Interviewer: How does an antibody grip exposed strands and a neighboring helix where small hydrophobic side chains lie among acids and arginines? That is the problem posed by this site on a sulfurtransferase TusA family protein from a Deltaproteobacteria bacterium.

The target is MHRLRAGHRDDLRARVTPPLELDLRGVKCPLSWAKAKVRLEALPRGAELDLLLDDPQAVRDIPRAAEAAGHHVVAVAHETERWRIRIEA

The starting antibody is VH: QVQLVQSGAEVKKPGASVKVSCRASGYTITTSKMHWVRQAPGQGLEWMGWSIPLFGLTNYTQKFQGRVTLTTDTSINTAYMELSRLRPDDTAVYYCARGGGWERYKYALDPWGQGTLVTVSS VL: QSVLTQPPSASGSPGQSVTISCTGTSNDVGDDDYLSWYQHHPGKAPKLMIYEVNKRFSGVPDRFSGSKSGNTASLTVSGLQAEDEADYYCNSKYNKRTLVFGGGTKLTVL

Designer: It has to cover the nonpolar patches while finding partners for the charges. Every structure and outcome here is a model's prediction, plausible but untested by experiment. Numbering is sequential along each chain. Residues labelled heavy or light are the antibody's, and the rest are the target's. The template is the best design so far.

Interviewer: Take light D33N, in CDR-L1. The aspartate has no lasting contact with the target.

Designer: Computed binding is essentially unchanged, so the template stays. The asparagine finds no partner either, and the charge here probably matters little.

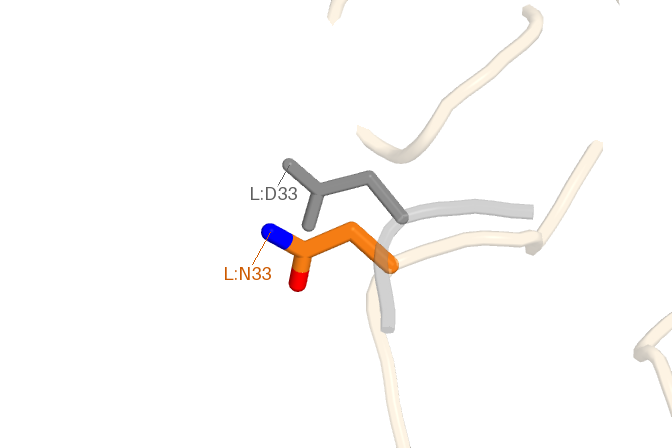
Light D33N, with the old side chain gray and the new one orange; target residues, blue in close-ups, are too distant to appear. The close-ups each come from a single predicted structure, whose polar contacts are dashed; the discussion ignores those that don't recur across predictions.

Interviewer: What about heavy W102I with light R97N? The CDR-H3 tryptophan covers A75, A77, R84, I85 and R86, and the CDR-L3 arginine forms a salt bridge with E67.

Designer: The pair is computed to be about neutral and is not kept. The antibody moves, the isoleucine covers much the same strand surface, and the asparagine hydrogen-bonds to H72. New contacts may offset lost ones.

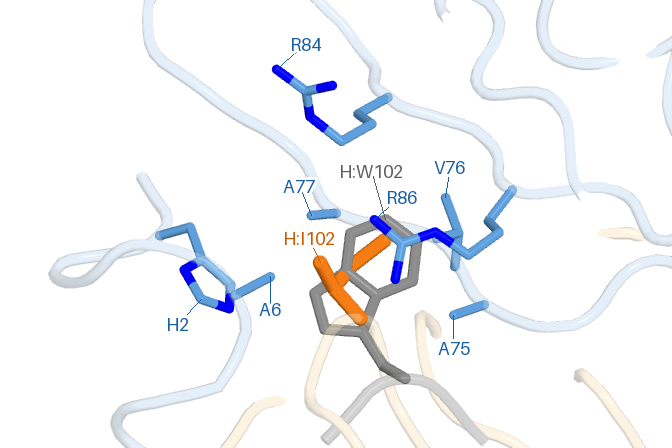
Heavy W102I near A75, V76, A77, R84 and R86.

Interviewer: And heavy S32A with heavy F55A? The serine makes no regular contact, while the CDR-H2 phenylalanine touches P63, V73 and V76, its backbone bonding to R64.

Designer: This variant is expected to be a stronger binder and becomes the template. Heavy A32 stays unengaged, heavy A55 touches only P63, and heavy L54 gains A77. Removing the ring may let the loop settle better, though neither substitution is tested alone.

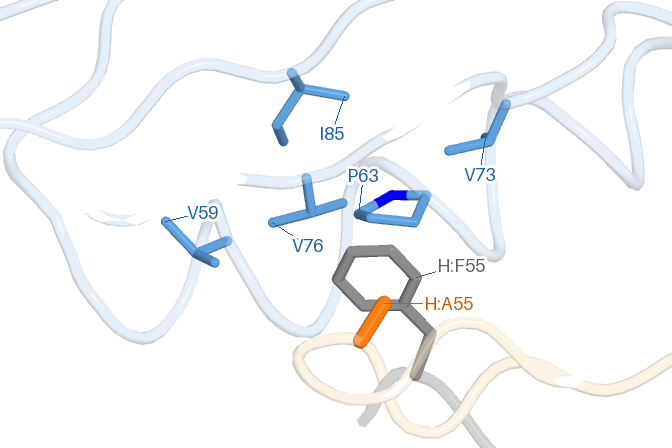
Heavy F55A near P63, V73 and V76.

Interviewer: Light K93R changes a CDR-L3 lysine that pairs with E88.

Designer: Computed binding goes up sharply, and this becomes the template. The arginine keeps that salt bridge. Heavy K106 gives up E88, while R86 gains a backbone hydrogen bond with heavy W102 and a salt bridge with heavy E103. Arginine's broad guanidinium group may hold E88 in a geometry that seats CDR-H3 better.

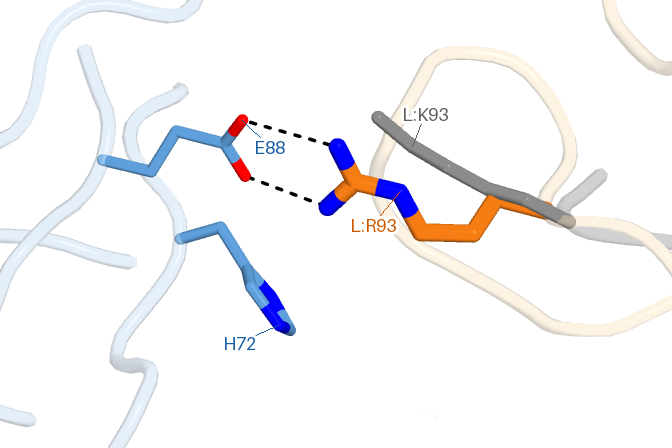
Light K93R near H72 and E88.

Interviewer: How does light R97K fare, given the arginine's salt bridge to E67?

Designer: It is computed to be unfavorable, and the template stays. The lysine only grazes H72, and heavy W50 also loses E67. Positive charge alone seems insufficient, perhaps because lysine has less reach.

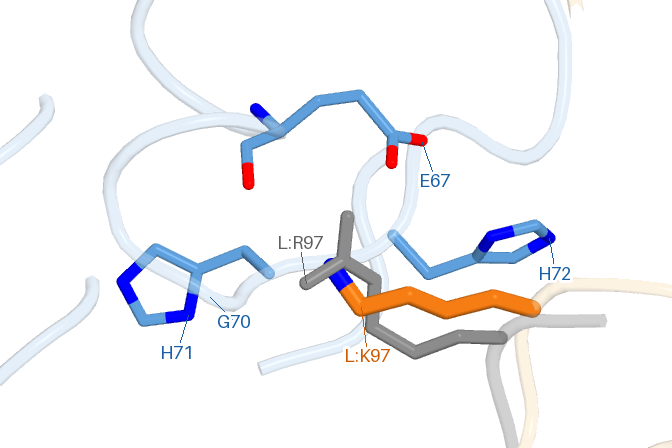
Light R97K near E67 and H72.

Interviewer: Consider heavy W102P. The tryptophan now spans A75 through A77 and R84 through R86, with its backbone bond to R86.

Designer: The result is expected to be a much weaker binder. The backbone bond survives, but the antibody repositions and the proline rests only against A75. Lost coverage and a constrained loop are likely causes.

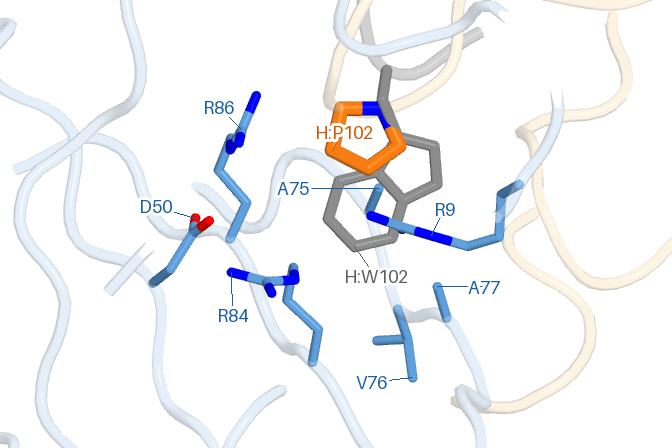
Heavy W102P near A75, A77, R84 and R86.

Interviewer: Suppose heavy W102P comes with heavy K106P, replacing both that tryptophan and a lysine paired with E48.

Designer: Computed binding goes down. In an adjusted orientation, heavy P102 retains most of the strand contacts, but heavy P106 merely brushes V74 and R86. The retained coverage may explain why the loss is smaller than with heavy W102P alone.

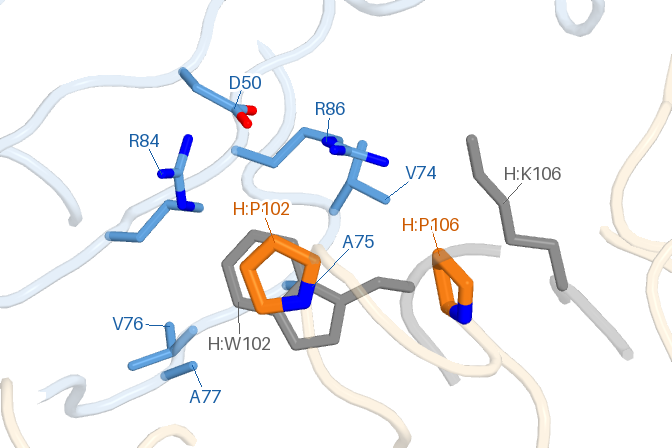
Heavy W102P and heavy K106P near V74, A75, R84 and R86.

Interviewer: What of heavy W50K with light R93N? The CDR-H2 tryptophan lies against E67 and H72, and the arginine pairs with E88.

Designer: Together they are computed to be unfavorable. Neither new side chain holds on to the target, and the antibody slides. Either loss could be responsible.

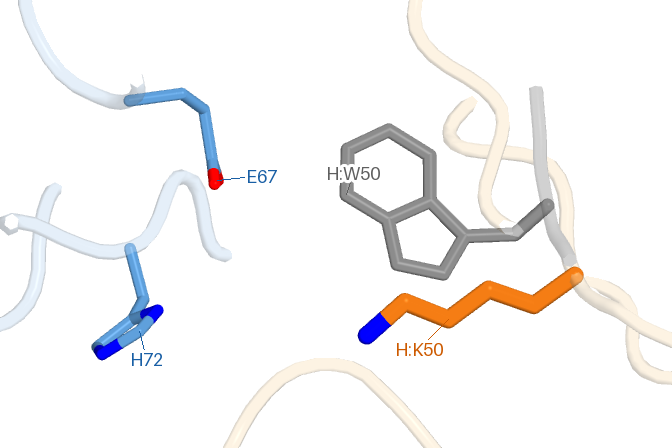
Heavy W50K near E67 and H72.

Interviewer: Take heavy T30E with light R97K. The CDR-H1 threonine just skims V76, and the arginine bridges to E67.

Designer: This is expected to be a weaker binder. The glutamate remains peripheral and the E67 bridge disappears. The outcome resembles light R97K alone, which could account for it.

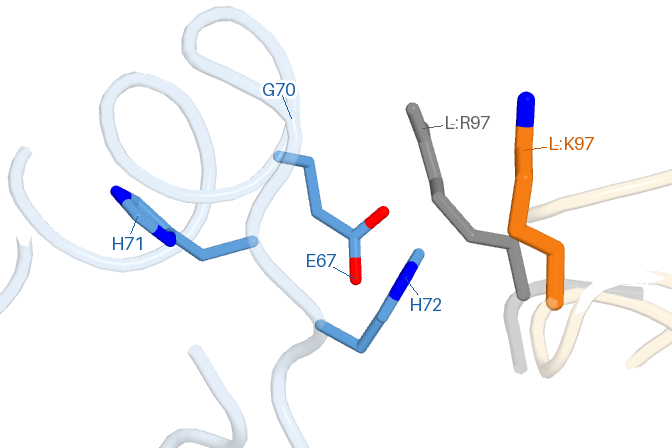
Light R97K near E67 and H72.

Interviewer: Heavy Y107A removes a CDR-H3 ring that leans on H72 and hydrogen-bonds to E88.

Designer: Computed binding goes down. The alanine reaches neither residue and the antibody moves. Heavy K106 regains E88, apparently without making up for a side chain that offers both a flat surface and a hydroxyl.

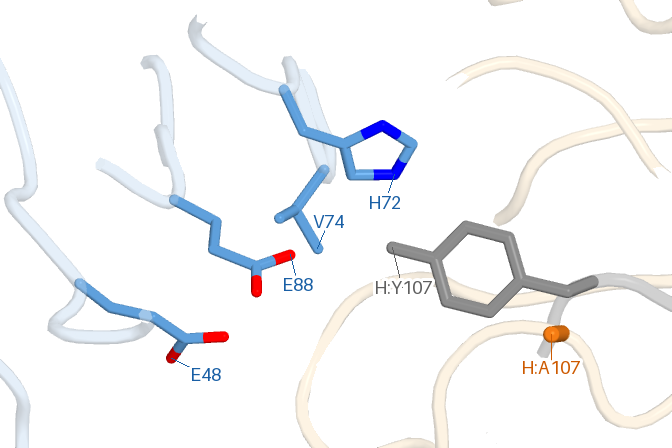
Heavy Y107A near H72 and E88.

Interviewer: And heavy L54V with light R97K? The CDR-H2 leucine sits against V76 and A77, while the arginine pairs with E67.

Designer: The combination is computed to be strongly unfavorable. As the antibody resettles, the valine meets V59 and W83, and the lysine lies against H72. Heavy G56 loses its backbone bond to R64, so disturbance of CDR-H2 probably adds to the missing salt bridge.

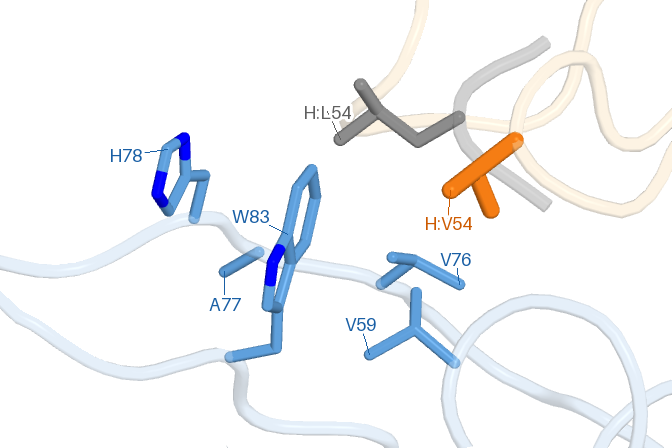
Heavy L54V near V59, V76, A77 and W83.

Interviewer: Heavy K33E reverses a charge in CDR-H1. The lysine hydrogen-bonds to H72 and the V73 backbone, and touches V74.

Designer: Computed binding goes down steeply. The antibody docks in a different way, with the glutamate bonding to the V76 backbone. A carboxylate cannot donate hydrogen bonds as lysine does, which likely removes an anchor at the strand edge.

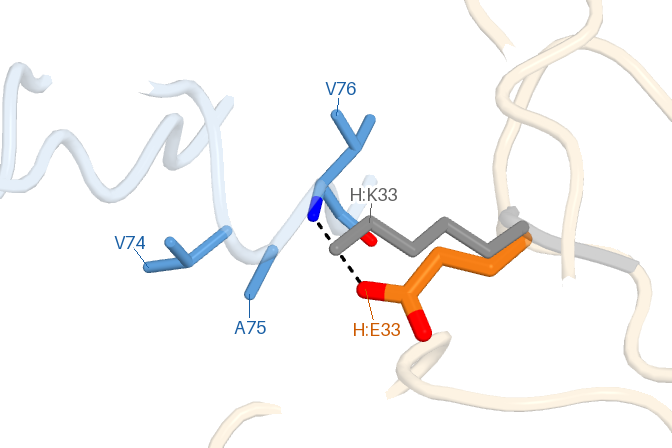
Heavy K33E near V74, A75 and V76, with the old binder overlaid on the new pose.

Interviewer: What happens with heavy L54V and heavy W102P, whose original side chains both touch V76 and A77?

Designer: That variant is expected to be a weaker binder. The interface rearranges, with the valine against V59 and W83 and the proline against A75, A77 and R84. The loss is milder than for heavy W102P alone, so the effects do not simply add.

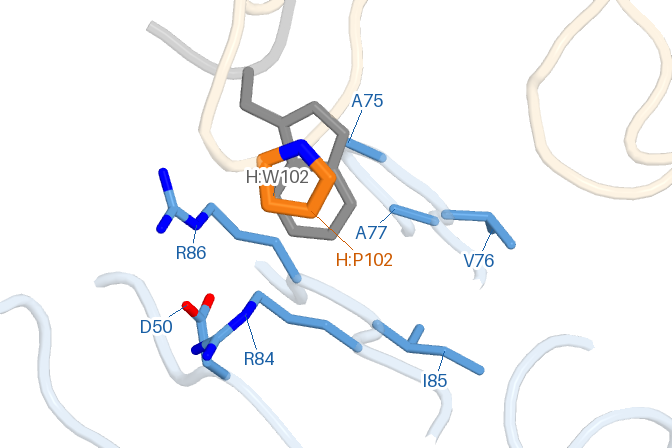
Heavy W102P near A75, A77, R84 and R86.

Interviewer: And heavy L54V by itself, shortening the leucine at V76 and A77?

Designer: It is computed to be highly unfavorable. The valine touches V59, V76 and W83 but misses A77, while heavy I52 loses V76 and heavy L57 loses V73. Branching closer to the backbone may upset how the whole loop fits.

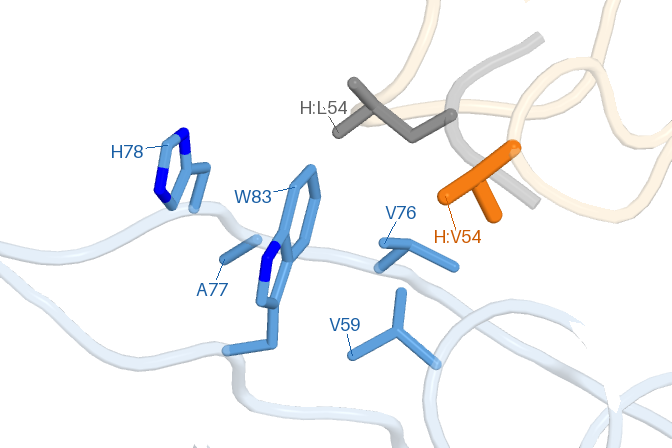
Heavy L54V near V59, V76, A77 and W83.

Interviewer: Heavy L54F puts a larger side chain at that same V76 and A77 contact.

Designer: Computed binding goes down a long way. The ring touches P63 and V76, heavy I52 and heavy L57 lose the same contacts, and heavy G56 releases R64. Since smaller and larger residues both disturb their neighbors, leucine's shape seems to matter.

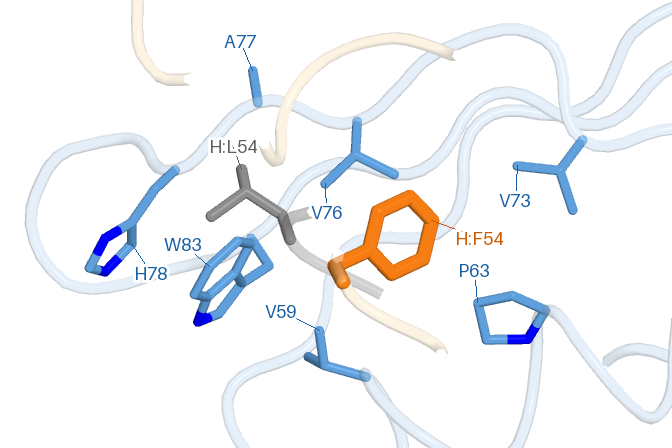
Heavy L54F near P63, V76 and A77.

Interviewer: Light K96Q alters a CDR-L3 lysine that only brushes H72 and E88.

Designer: It is expected to be a weaker binder. The glutamine is just as marginal, near R45 and H72, so its own contacts explain little. Heavy W50 loses E67 and heavy E103 loses R86, suggesting an indirect effect.

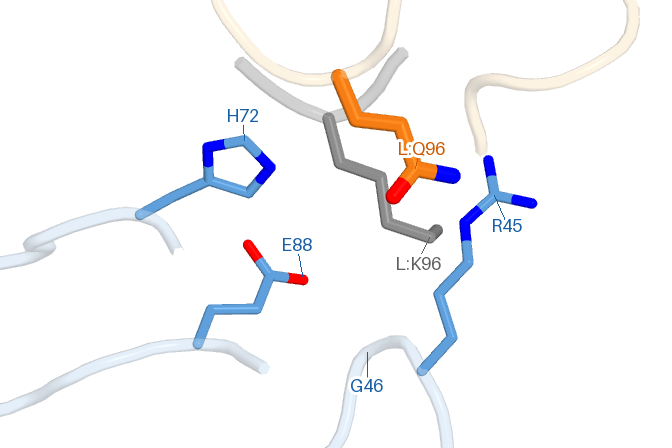
Light K96Q near R45, H72 and E88.

Interviewer: How about heavy T30E with heavy W102P? The threonine skims V76, and the tryptophan spans the strands carrying A75 and R86.

Designer: Computed binding goes down markedly. The antibody shifts, the glutamate has no partner, and the proline keeps only A75, without the R86 backbone bond. Heavy W102P alone could explain a drop like this.

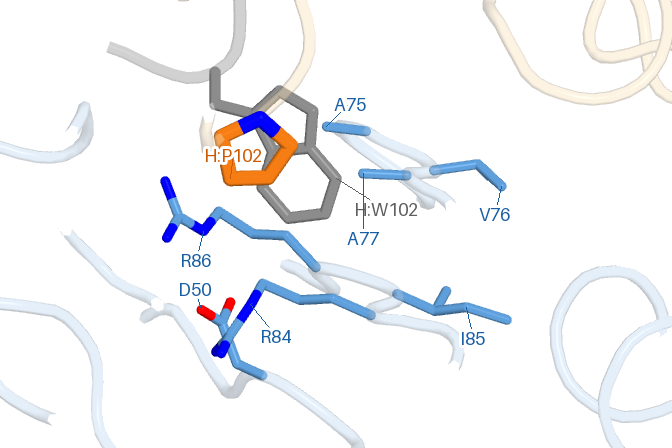
Heavy W102P near A75, R84 and R86.

Interviewer: And heavy W102P with light R97K, replacing that strand cover and the salt bridge to E67?

Designer: The pair is computed to be very unfavorable. In the displaced complex the proline touches only A75, the lysine rests on H72, and heavy E103 loses R86. Both the strand and helix contacts appear to suffer.

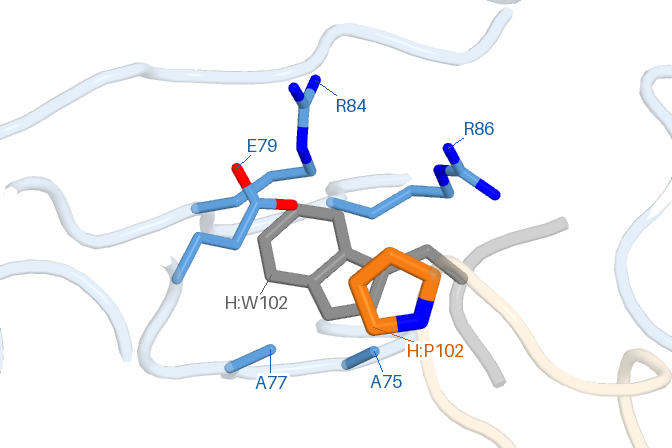
Heavy W102P near A75, R84 and R86, with the old binder overlaid on the new pose.

Interviewer: Which design comes out best overall?

Designer: The template carrying heavy S32A, heavy F55A and light K93R. It is expected to be a much stronger binder than the start, although confidence in its modelled interface is only moderate.

Its sequence is VH: QVQLVQSGAEVKKPGASVKVSCRASGYTITTAKMHWVRQAPGQGLEWMGWSIPLAGLTNYTQKFQGRVTLTTDTSINTAYMELSRLRPDDTAVYYCARGGGWERYKYALDPWGQGTLVTVSS VL: QSVLTQPPSASGSPGQSVTISCTGTSNDVGDDDYLSWYQHHPGKAPKLMIYEVNKRFSGVPDRFSGSKSGNTASLTVSGLQAEDEADYYCNSRYNKRTLVFGGGTKLTVL

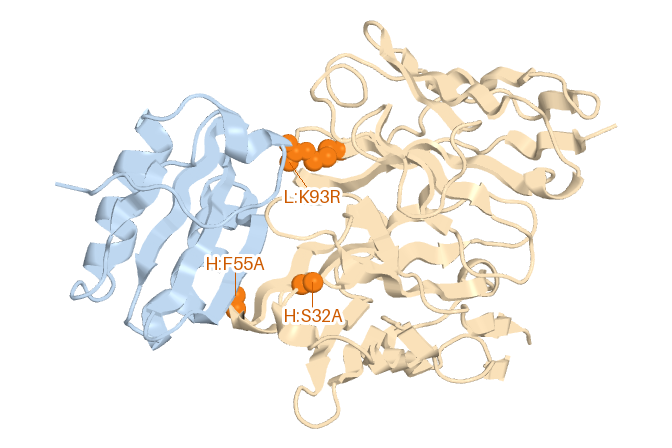
The final complex, with the target pale blue, the antibody pale orange and the substituted side chains as orange spheres.

Interviewer: What does this target want from a binder?

Designer: The predictions favor a fitted hydrophobic surface surrounded by specific polar partners. Heavy L54, flanked by heavy I52 and heavy L57, covers the patch from V73 to A77, with a small heavy A55 beside P63. Heavy W102 spreads across the strands, although isoleucine is tolerated in one earlier pairing. Heavy K33 supplies hydrogen bonds at H72 and V73, and the aromatic heavy W50 and heavy Y107 lie against H72.

Among the charges, the predictions favor arginine over lysine at light 93 for E88 and at light 97 for E67. Heavy K106 pairs with E48, heavy E103 pairs with R86, and light K96 appears worth keeping. They argue against proline at heavy 102, glutamate at heavy 33, alanine at heavy 107, and either valine or phenylalanine at heavy 54.